The target is a DUF1428 domain-containing protein from Rhodobacterales: MSYFQIAIIPVPTAQKEAYLRVSTGMAPFFKEFGALQVFEGWGAFVPPGEVTSLPMAVQLGPDETVVTSFIEWPDMASAEACMTAMETDERIAALGDMPFDGKRMIFGTFETLLKA

The starting antibody Fv, numbered sequentially along each chain, is: VH: QVQLVESGGGVVRPGRSLRLSCAASGFTISKRAMNWVRQAPGKGLEWVAYIRASGSKKYYRDSVKGRFTISRDDSKNTLYLQMNSLRTEDTAVYYCARASAGRGVLPGSHGAFDVWGLGTTVTVSS VL: DIVMTQSPLSLSVTPGEPASISCRSSQSLRLGITLSGLDWYLQKPGHSPQLLIYLGSKRFSGVPDRFSGSGSGTEYTLKISRVEAEDVGVYYCMQRYEAPITFGQGTKLEIK

The predicted pose of the binder on its target:
């Protein structure tokens, strides 16, 4: 049974290329630790909502885009081994900052119930 | 060998300014978030400020906000703390500290402080 | 701000005996199922602090295996399985879950 992690992130719209550059650099490291899939999505149509919505959940600003990040793992031990290793890995340090403030990011870890 | 060496401390009167420097060797300072942490005589550790690796974001504890400025000079591989309008409660040993690398895997988290300088003493007294 | 509370604030330990230091946070520091934004530092007399444990439970490079960290959520523990004379100093927990970064008050460990 696999697991996956999802983040919803308010990224400044002007920082799309910076986001892609950092994500592109990180993806091989995730794969090295056994990630099954890595998806990064740039908001195409993200409704503003009335009661709740992805923009509301991350307090999206006027010059920001909703981004999603999805990483599938064979088990949580692999995911946490990756995160532990990244804490001290100079290849991660070389990528520099993520182009967003993590305070408004929301995330969760899920057990896969169905994959088709 | 990774090393941080602070300088610029001294004895000053309240209301005066000092600039602390932290010379980094063995790593590129712009690749890590950098911090200042202080310790008043006989007291515990107190975080003061940090600057993100890109230099784009700076954060300060409330008691120093508006008075202190963290900055760095990448060509000199040196971190700075400009301290204006000094008060007696700013008396402390000031350490610079390097954050660990892993901030990008779990957005919103900060790094552990994996390298510390030797400290430089600031005394603010009349 | 996240308040970090250590206990005890001091302890005296006979060499070779275990020691345990607790750290409580005013909110959860969890970063994952087993990982937390909680680190432990030792400041030996006359020295700068040094990192011992990061992410709640991971020993930093060069730290002896007699040091271990555990806990999750709001409660964390640093254990020393057999205290040695070189372990004397002040131990701090630190949360790096969010700014402002905050430390516990410190726990002074002395040899009896």
């Amino acid at each position: 049974m696999s697991y996956f992690q999802i983040a919803i992130i308010p990224v400044p719209t002007a920082q799309k290329e910076a986001y892609l550059r950092v994500s592109t650099g990180m993806a091989p490291f995730f794969k090295e630790f056994g990630a099954l899939q890595v998806f990064e999505g740039w908001g195409a149509f993200v409704p503003p909502g009335e009661v709740t919505s992805l923009p509301m959940a991350v307090q999206l600003g006027p010059d920001e885009t909703v981004v999603t990040s999805f990483i599938e793992w064979p088990d949580m031990a692999s995911a946490e081994a990756c995160m532990t290793a990244m804490e001290t890995d100079e290849r991660i340090a070389a990528l520099g900052d993520m182009p967003f403030d993590g305070k408004r990011m929301i995330f969760g870890t899920f057990e896969t119930l169905l994959k088709a | 060998q990774v090393q941080l060496v602070e300088s610029g401390g001294g004895v000053v009167r309240p209301g005066r300014s000092l600039r602390l420097s932290c010379a980094a060797s063995g790593f590129t300072i712009s690749k890590r978030a950098m911090n200042w942490v202080r310790q008043a005589p006989g007291k515990g550790l107190e975080w003061v400020a940090y600057i993100r690796a890109s230099g784009s974001k700076k954060y300060y504890r409330d008691s120093v906000k508006g008075r202190f400025t963290i900055s760095r000079d990448d060509s000199k591989n040196t971190l700075y703390l400009q301290m204006n309008s000094l008060r007696t409660e700013d008396t402390a040993v000031y350490y610079c500290a390097r954050a660990s690398a892993g901030r990008g895997v779990l957005p919103g988290s900060h790094g552990a402080f994996d390298v510390w300088g030797l400290g430089t003493t600031v005394t603010v007294s009349s | 701000d996240i308040v970090m509370t250590q206990s005890p604030l001091s302890l005296s330990v006979t060499p070779g005996e275990p020691a345990s230091i607790s750290c409580r946070s005013s909110q959860s520091l969890r970063l994952g199922i087993t990982l937390s934004g909680l680190d432990w530092y030792l400041q030996k007399p006359g020295h700068s602090p040094q990192l011992l444990i990061y992410l709640g439970s991971k020993r930093f490079s060069g730290v002896p295996d007699r040091f271990s960290g555990s806990g999750s959520g709001t409660e964390y523990t640093l254990k020393i399985s057999r205290v040695e004379a070189e372990d004397v100093g002040v131990y701090y927990c630190m949360q790096r879950y969010e700014a402002p970064i905050t430390f516990g008050q410190g726990t002074k460990l002395e040899i009896k």

Nothing here is measured; all structures and binding outcomes are computed predictions.

Problem. The first mutant combines heavy S54N and A101P. Heavy Ser54 hydrogen-bonds to target Asp97, and heavy Ala101 shares a backbone hydrogen bond with target Glu87. Is this a predicted improvement over the starting design?

Solution. No, it's on par, and we keep the start. Both positions trade hydrogen bonds for packing, with the proline against target Glu87, Thr88 and Ala93. That wider contact may offset the lost bonds.

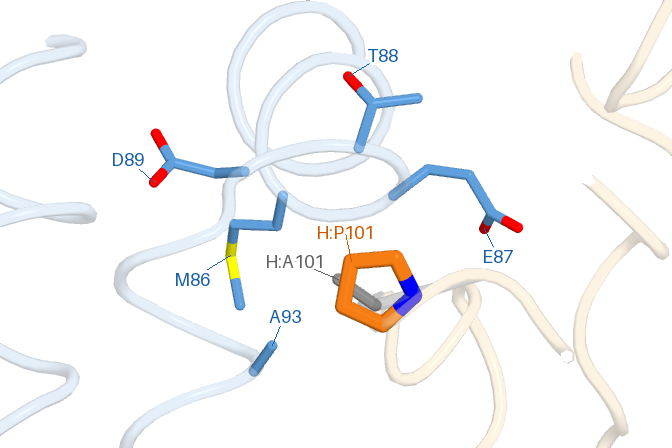
Heavy A101P beside target Glu87, Thr88 and Ala93, with the old side chain gray, the new one orange and target residues blue. Throughout, dashed lines are the polar contacts of just the one model drawn; the text counts only contacts that most of the models share.

Problem. Now take heavy A53H and A101M. Heavy Ala53 grazes target Asp97, while heavy Ala101 bonds to target Glu87 and rests on Ala93. Is predicted binding worse than for the start?

Solution. Yes, it is worse. The histidine hydrogen-bonds to target Gly96 and Asp97, but the methionine loses the backbone bond to Glu87, and heavy Lys31 and Ser54 each lose a bond. Added bulk at either site may unsettle its neighbors.

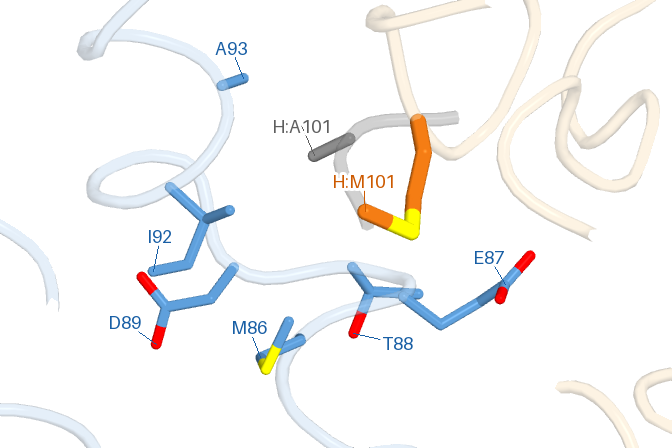
Heavy A101M near target Glu87, Ile92 and Ala93.

Problem. Light Leu31 brushes target Met83, and light Leu55 lies against target Glu87. Where does the prediction put light L31H with L55F: stronger binder, weaker binder or no change?

Solution. No change. The histidine makes no lasting contact, while the phenylalanine keeps target Glu87 and adds Thr84. These differences seem too small to matter.

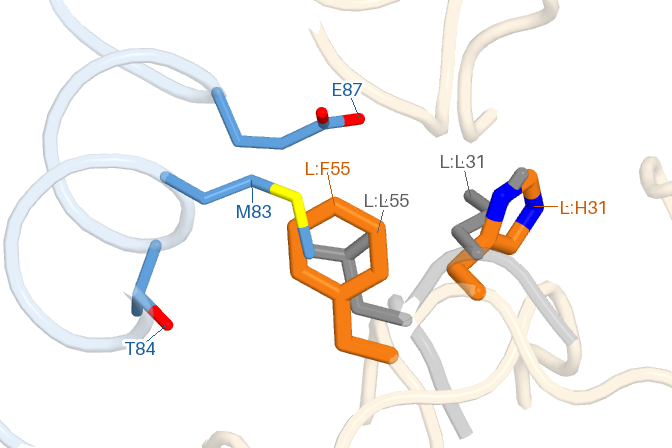
Light L31H and L55F with target Met83, Thr84 and Glu87.

Problem. Light Ile33 touches target Met76, and its backbone hydrogen-bonds to target Glu80. Does light I33L improve predicted binding?

Solution. No, it comes out level. Leucine preserves both contacts, as seems reasonable for an equally large hydrophobic side chain.

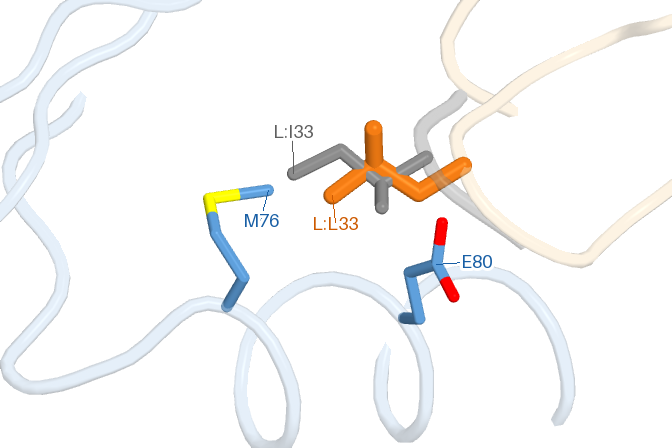
Light I33L beside target Met76 and Glu80.

Problem. Consider light L35D and Y54I. Light Leu35 sits against target Glu80 and Met83, and the light framework's Tyr54 against target Thr84 and Glu87. Is this mutant expected to bind less well?

Solution. Yes, it falls behind. The aspartate hardly reaches target Met83, the isoleucine keeps only Glu87, and light Thr34 loses a hydrogen bond to target Glu80. A negative charge near that glutamate is a plausible cause, though removing the tyrosine ring may also cost something.

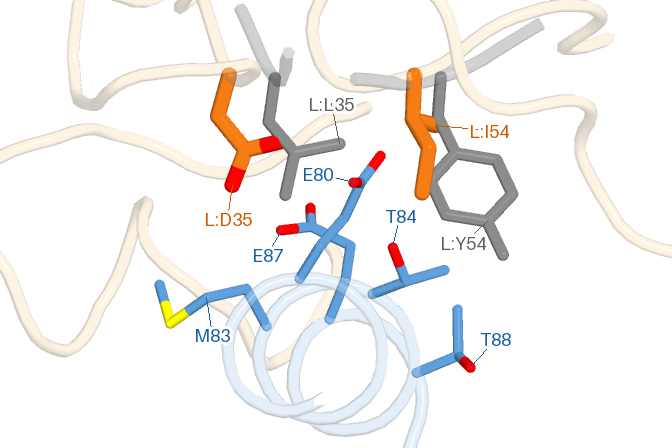
Light L35D and Y54I with target Glu80, Met83, Thr84 and Glu87.

Problem. Heavy Gly102 only skims target Met86 and Glu87. Is heavy G102A modelled as stronger, weaker or unchanged?

Solution. Unchanged. The alanine finds no steady partner, so its methyl group apparently adds little, despite some new packing elsewhere.

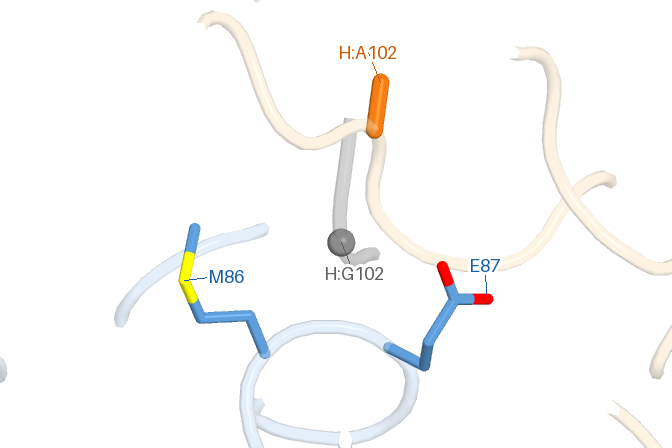
Heavy G102A near target Met86 and Glu87.

Problem. Heavy Gly111 has no stable contact with the target. Is heavy G111N a predicted improvement?

Solution. No, it's about equal. The asparagine just grazes target Glu87, while heavy Ser100 and Ala112 gain hydrogen bonds to that residue. Extra bonds to an already well-engaged glutamate may be worth little.

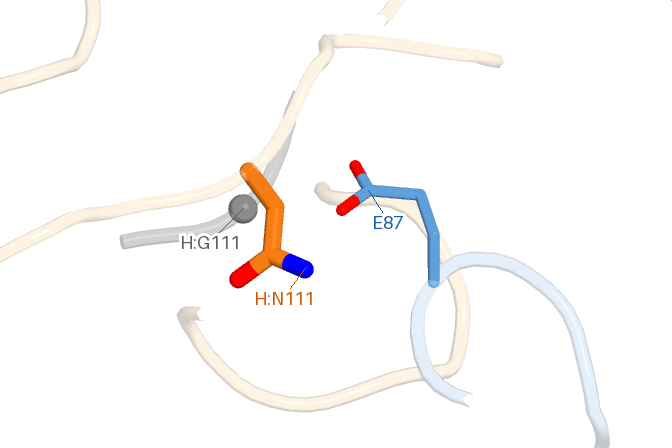
Heavy G111N beside target Glu87.

Problem. Next come heavy R32K and S54Y. Heavy Arg32 forms a salt bridge with target Glu90 and leans on Ala93; heavy Ser54 hydrogen-bonds to target Asp97. Is computed binding worse?

Solution. Yes, it is. The lysine keeps the charge but loses the salt bridge, and the tyrosine leaves target Asp97 for Ala93 and Ala94. Losing these polar anchors probably explains the drop, although we cannot divide the blame.

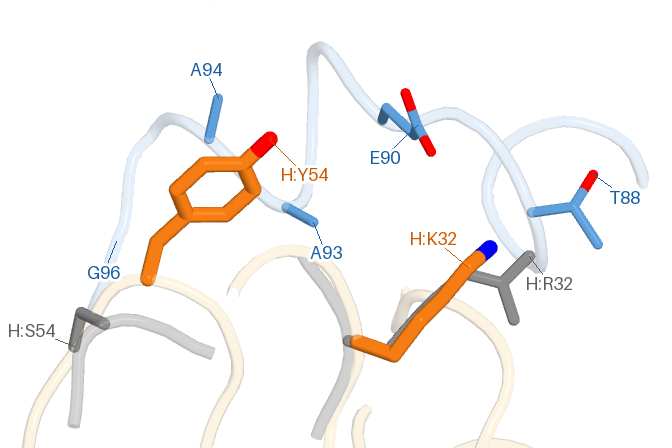
Heavy R32K and S54Y near target Glu90, Ala93 and Ala94, with the old binder laid onto the new pose.

Problem. Heavy Ser100 hydrogen-bonds to target Glu87. Which predicted bin fits heavy S100V: stronger, weaker or no change?

Solution. No change. Valine lies against the same glutamate without the bond, suggesting that the hydroxyl is dispensable. The start remains the best design so far.

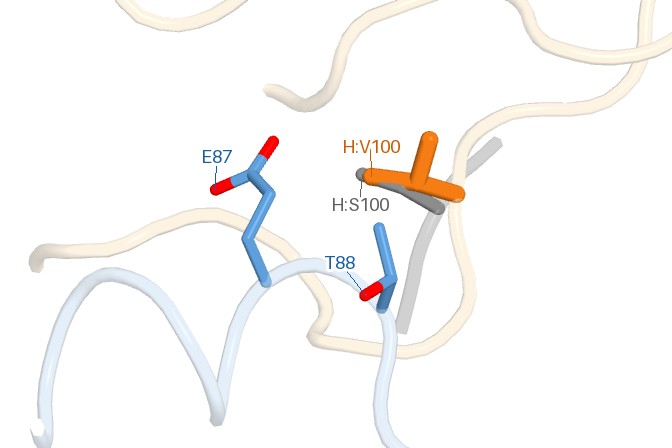
Heavy S100V with target Glu87 and Thr88.

Problem. Heavy Arg52 makes a salt bridge with target Asp97. Is heavy R52N expected to improve on the best design so far?

Solution. Yes, it is an improvement, and we carry it forward. Asparagine both hydrogen-bonds to and packs against target Asp97, while heavy Ala101 and light Tyr54 gain contact with target Thr88. The shorter side chain may let the surfaces settle together more comfortably.

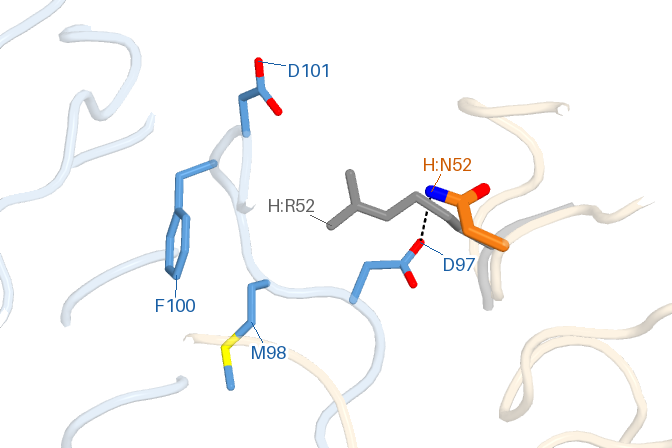
Heavy R52N near target Asp97 and Met98.

Problem. In this new background, heavy Arg103 brushes target Ile92 and heavy Val105 touches target Met105. Does heavy R103S with V105F worsen predicted binding?

Solution. No, it is equivalent, so the pair is set aside. The serine has no steady contact, while the phenylalanine reaches target Met26, Phe30, Met86 and Met98. The contacts don't explain why this hydrophobic packing brings no gain.

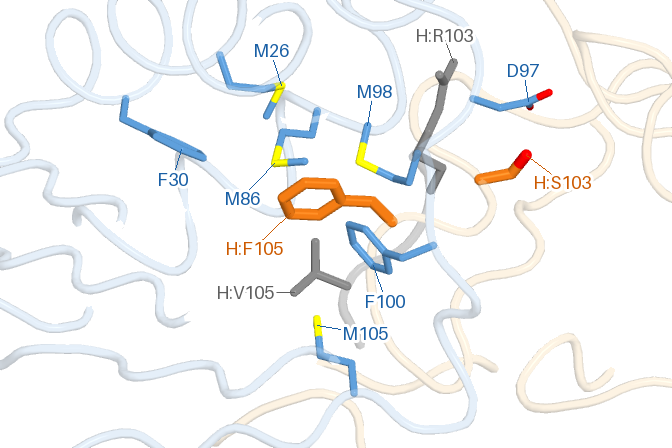
Heavy R103S and V105F with target Met26, Phe30, Met86 and Met98.

Problem. Now consider light G32F and I33L. Light Gly32 scarcely meets target Glu80; light Ile33 touches target Met76 and bonds to Glu80 through its own backbone. Is predicted binding stronger, weaker or the same?

Solution. Stronger, and both substitutions stay. The phenylalanine spreads over target Ala79, Glu80, Met83, Phe107 and Thr109, while the leucine packs against Met76 and Glu80 without the backbone bond. Since I33L alone is neutral in the starting design, the gain probably comes from the ring covering a largely hydrophobic patch that glycine cannot reach.

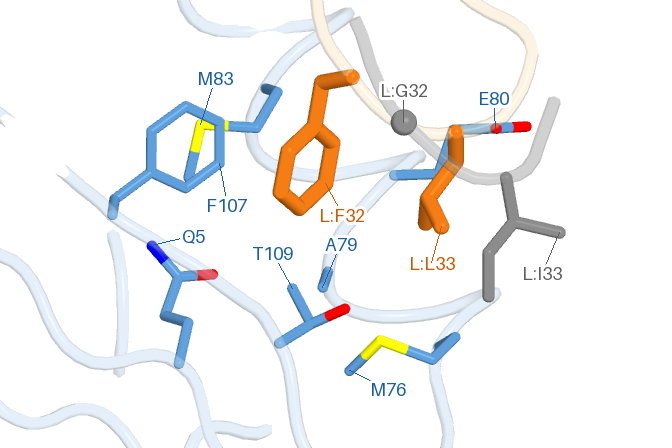
Light G32F and I33L with target Met76, Ala79, Glu80, Met83, Phe107 and Thr109.

Problem. Heavy Arg103 now forms a salt bridge with target Asp97, and heavy His110 has no steady target contact. Is heavy R103S with H110L a predicted improvement over the best design so far?

Solution. Yes, and both are carried forward. Neither new side chain holds a target contact, and heavy Ala101 shifts from target Ala93 to Asp89. The contacts offer no clear explanation; either substitution might act through the shape of heavy CDR3.

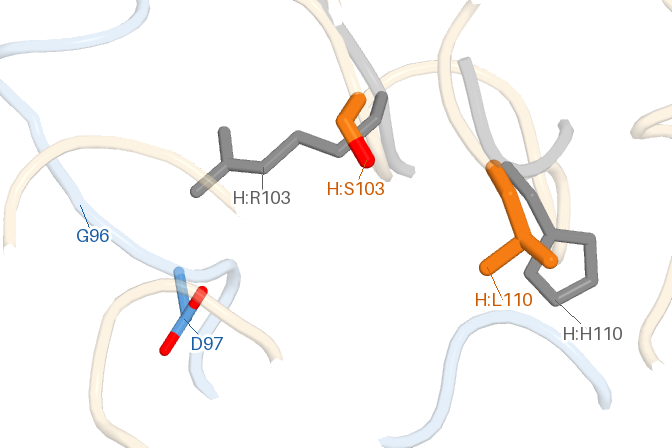
Heavy R103S and H110L with target Gly96 and Asp97.

Problem. Heavy Ala101 still bonds to the backbone of target Glu87 and now touches Thr88 and Asp89. Is heavy A101P, on its own, expected to bind worse?

Solution. No, it is equivalent, and alanine stays. Proline lacks a backbone NH and loses the bond, but it touches target Glu87 through Glu90, plus Ala93. Again, packing may compensate.

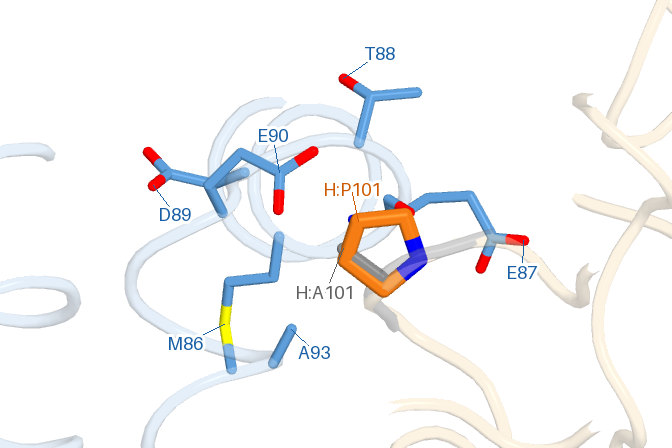
Heavy A101P beside target Glu87, Thr88, Asp89, Glu90 and Ala93.

Problem. Heavy Lys31 grazes target Ala93 and Ala94, and heavy Gly102 now shares a backbone hydrogen bond with target Glu87. How does heavy K31W with G102H sort in the prediction: stronger, weaker or no change?

Solution. Weaker. The tryptophan covers both target alanines, but the histidine loses the backbone bond, and light Glu98 loses its salt bridge with target Lys103. Replacing a flexible glycine with a bulky residue may distort the loop, though the tryptophan could also contribute.

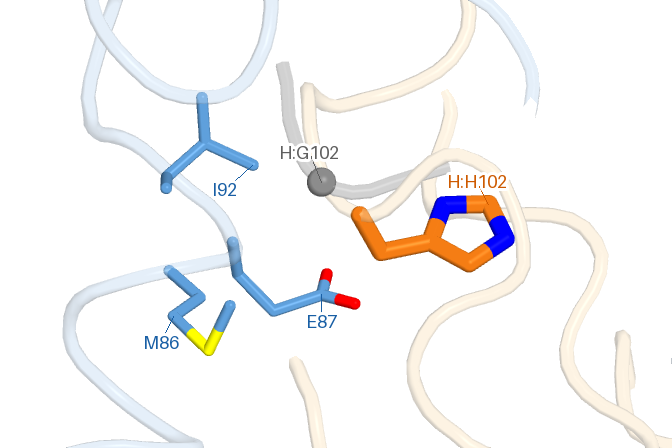
Heavy G102H near target Met86, Glu87 and Ile92.

Problem. Heavy Val105 rests on target Met86, and heavy Leu106 on target Met83. Does heavy V105F with L106F improve modelled binding?

Solution. No, it's a step backward. Heavy Phe105 reaches target Met26, Met86 and Met98, and heavy Phe106 keeps target Met83, but light Phe32 loses target Thr109. Because V105F is tolerated in its earlier pairing, crowding from L106F, or from both rings near light Phe32, is a reasonable guess.

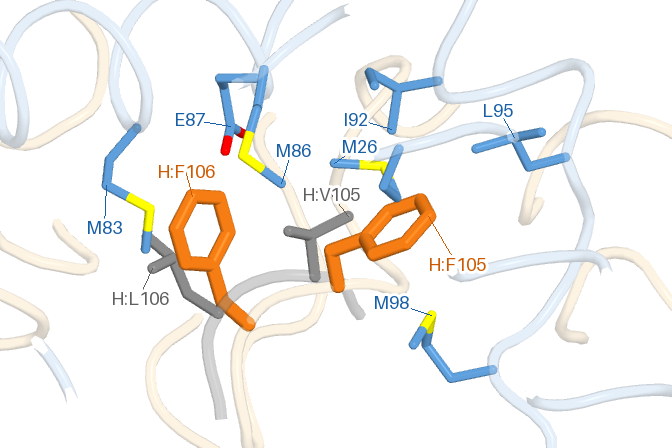
Heavy V105F and L106F with target Met26, Met83, Met86 and Met98.

Problem. Heavy A101I replaces the alanine that bonds to target Glu87 and touches Thr88 and Asp89. Is it predicted to bind worse than the best design so far?

Solution. Yes, it is worse. Isoleucine keeps these contacts and adds target Glu90, Ile92 and Ala93. However, heavy Gly102 loses its bond to target Glu87, and light Glu98 its salt bridge with target Lys103. The branched side chain seems to gain its contacts at the expense of others.

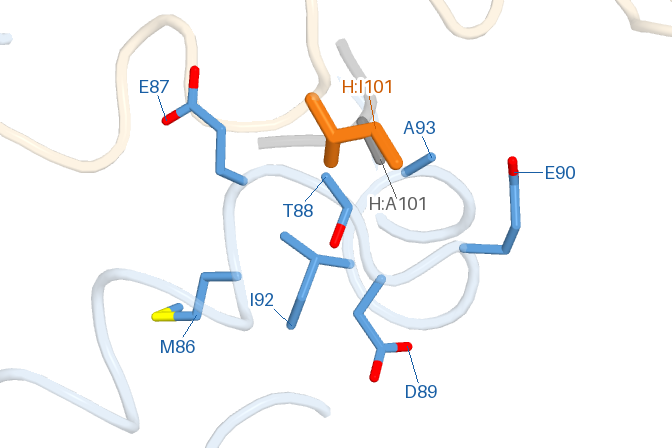
Heavy A101I beside target Glu87, Thr88, Asp89, Glu90, Ile92 and Ala93.

The overall best design carries heavy R52N, R103S and H110L with light G32F and I33L. It has a confidently modelled interface and is predicted to bind far better than the start: VH: QVQLVESGGGVVRPGRSLRLSCAASGFTISKRAMNWVRQAPGKGLEWVAYINASGSKKYYRDSVKGRFTISRDDSKNTLYLQMNSLRTEDTAVYYCARASAGSGVLPGSLGAFDVWGLGTTVTVSS VL: DIVMTQSPLSLSVTPGEPASISCRSSQSLRLFLTLSGLDWYLQKPGHSPQLLIYLGSKRFSGVPDRFSGSGSGTEYTLKISRVEAEDVGVYYCMQRYEAPITFGQGTKLEIK

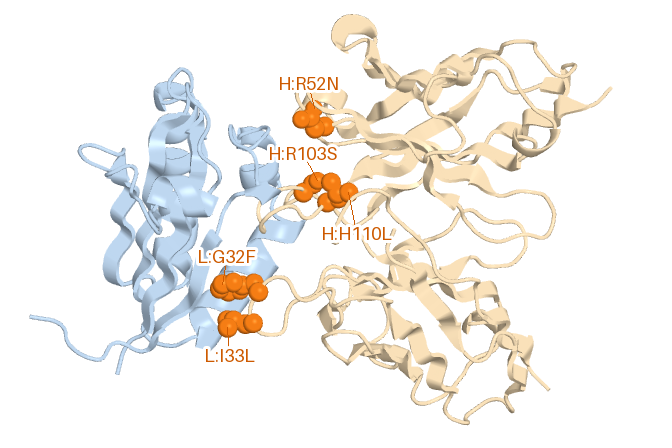
The whole final complex, with the target pale blue, the binder pale orange and side chains that differ from the start as orange spheres.

What, then, does this target want? The predictions favor hydrophobic cover around target Met76, Met83, Met86 and Phe107. An aromatic ring at light 32 supplies much of it, with aliphatic side chains at light 33 and 35 and heavy 105 and 106.

They also favor polar partners for the target's charged residues. Short, neutral heavy Asn52 and Ser54 suit target Asp97, which needs no salt bridge from heavy 52 or 103. Target Glu87 takes light Arg96 and the backbones of small residues at heavy 101 and 102. Heavy Arg32 pairs with target Glu90, light Thr34 with target Glu80, and light Glu98 with target Lys103.

The predictions disfavor isoleucine at heavy 101, although proline is tolerated. Less certainly, because these substitutions come in pairs, they argue against an acid at light 35, a bulky residue at heavy 102, rings at both heavy 105 and 106, and giving up the polar contacts of heavy 32 and 54 together. A larger side chain appears to help where it covers open hydrophobic surface, and often to hurt where it displaces its neighbors' bonds.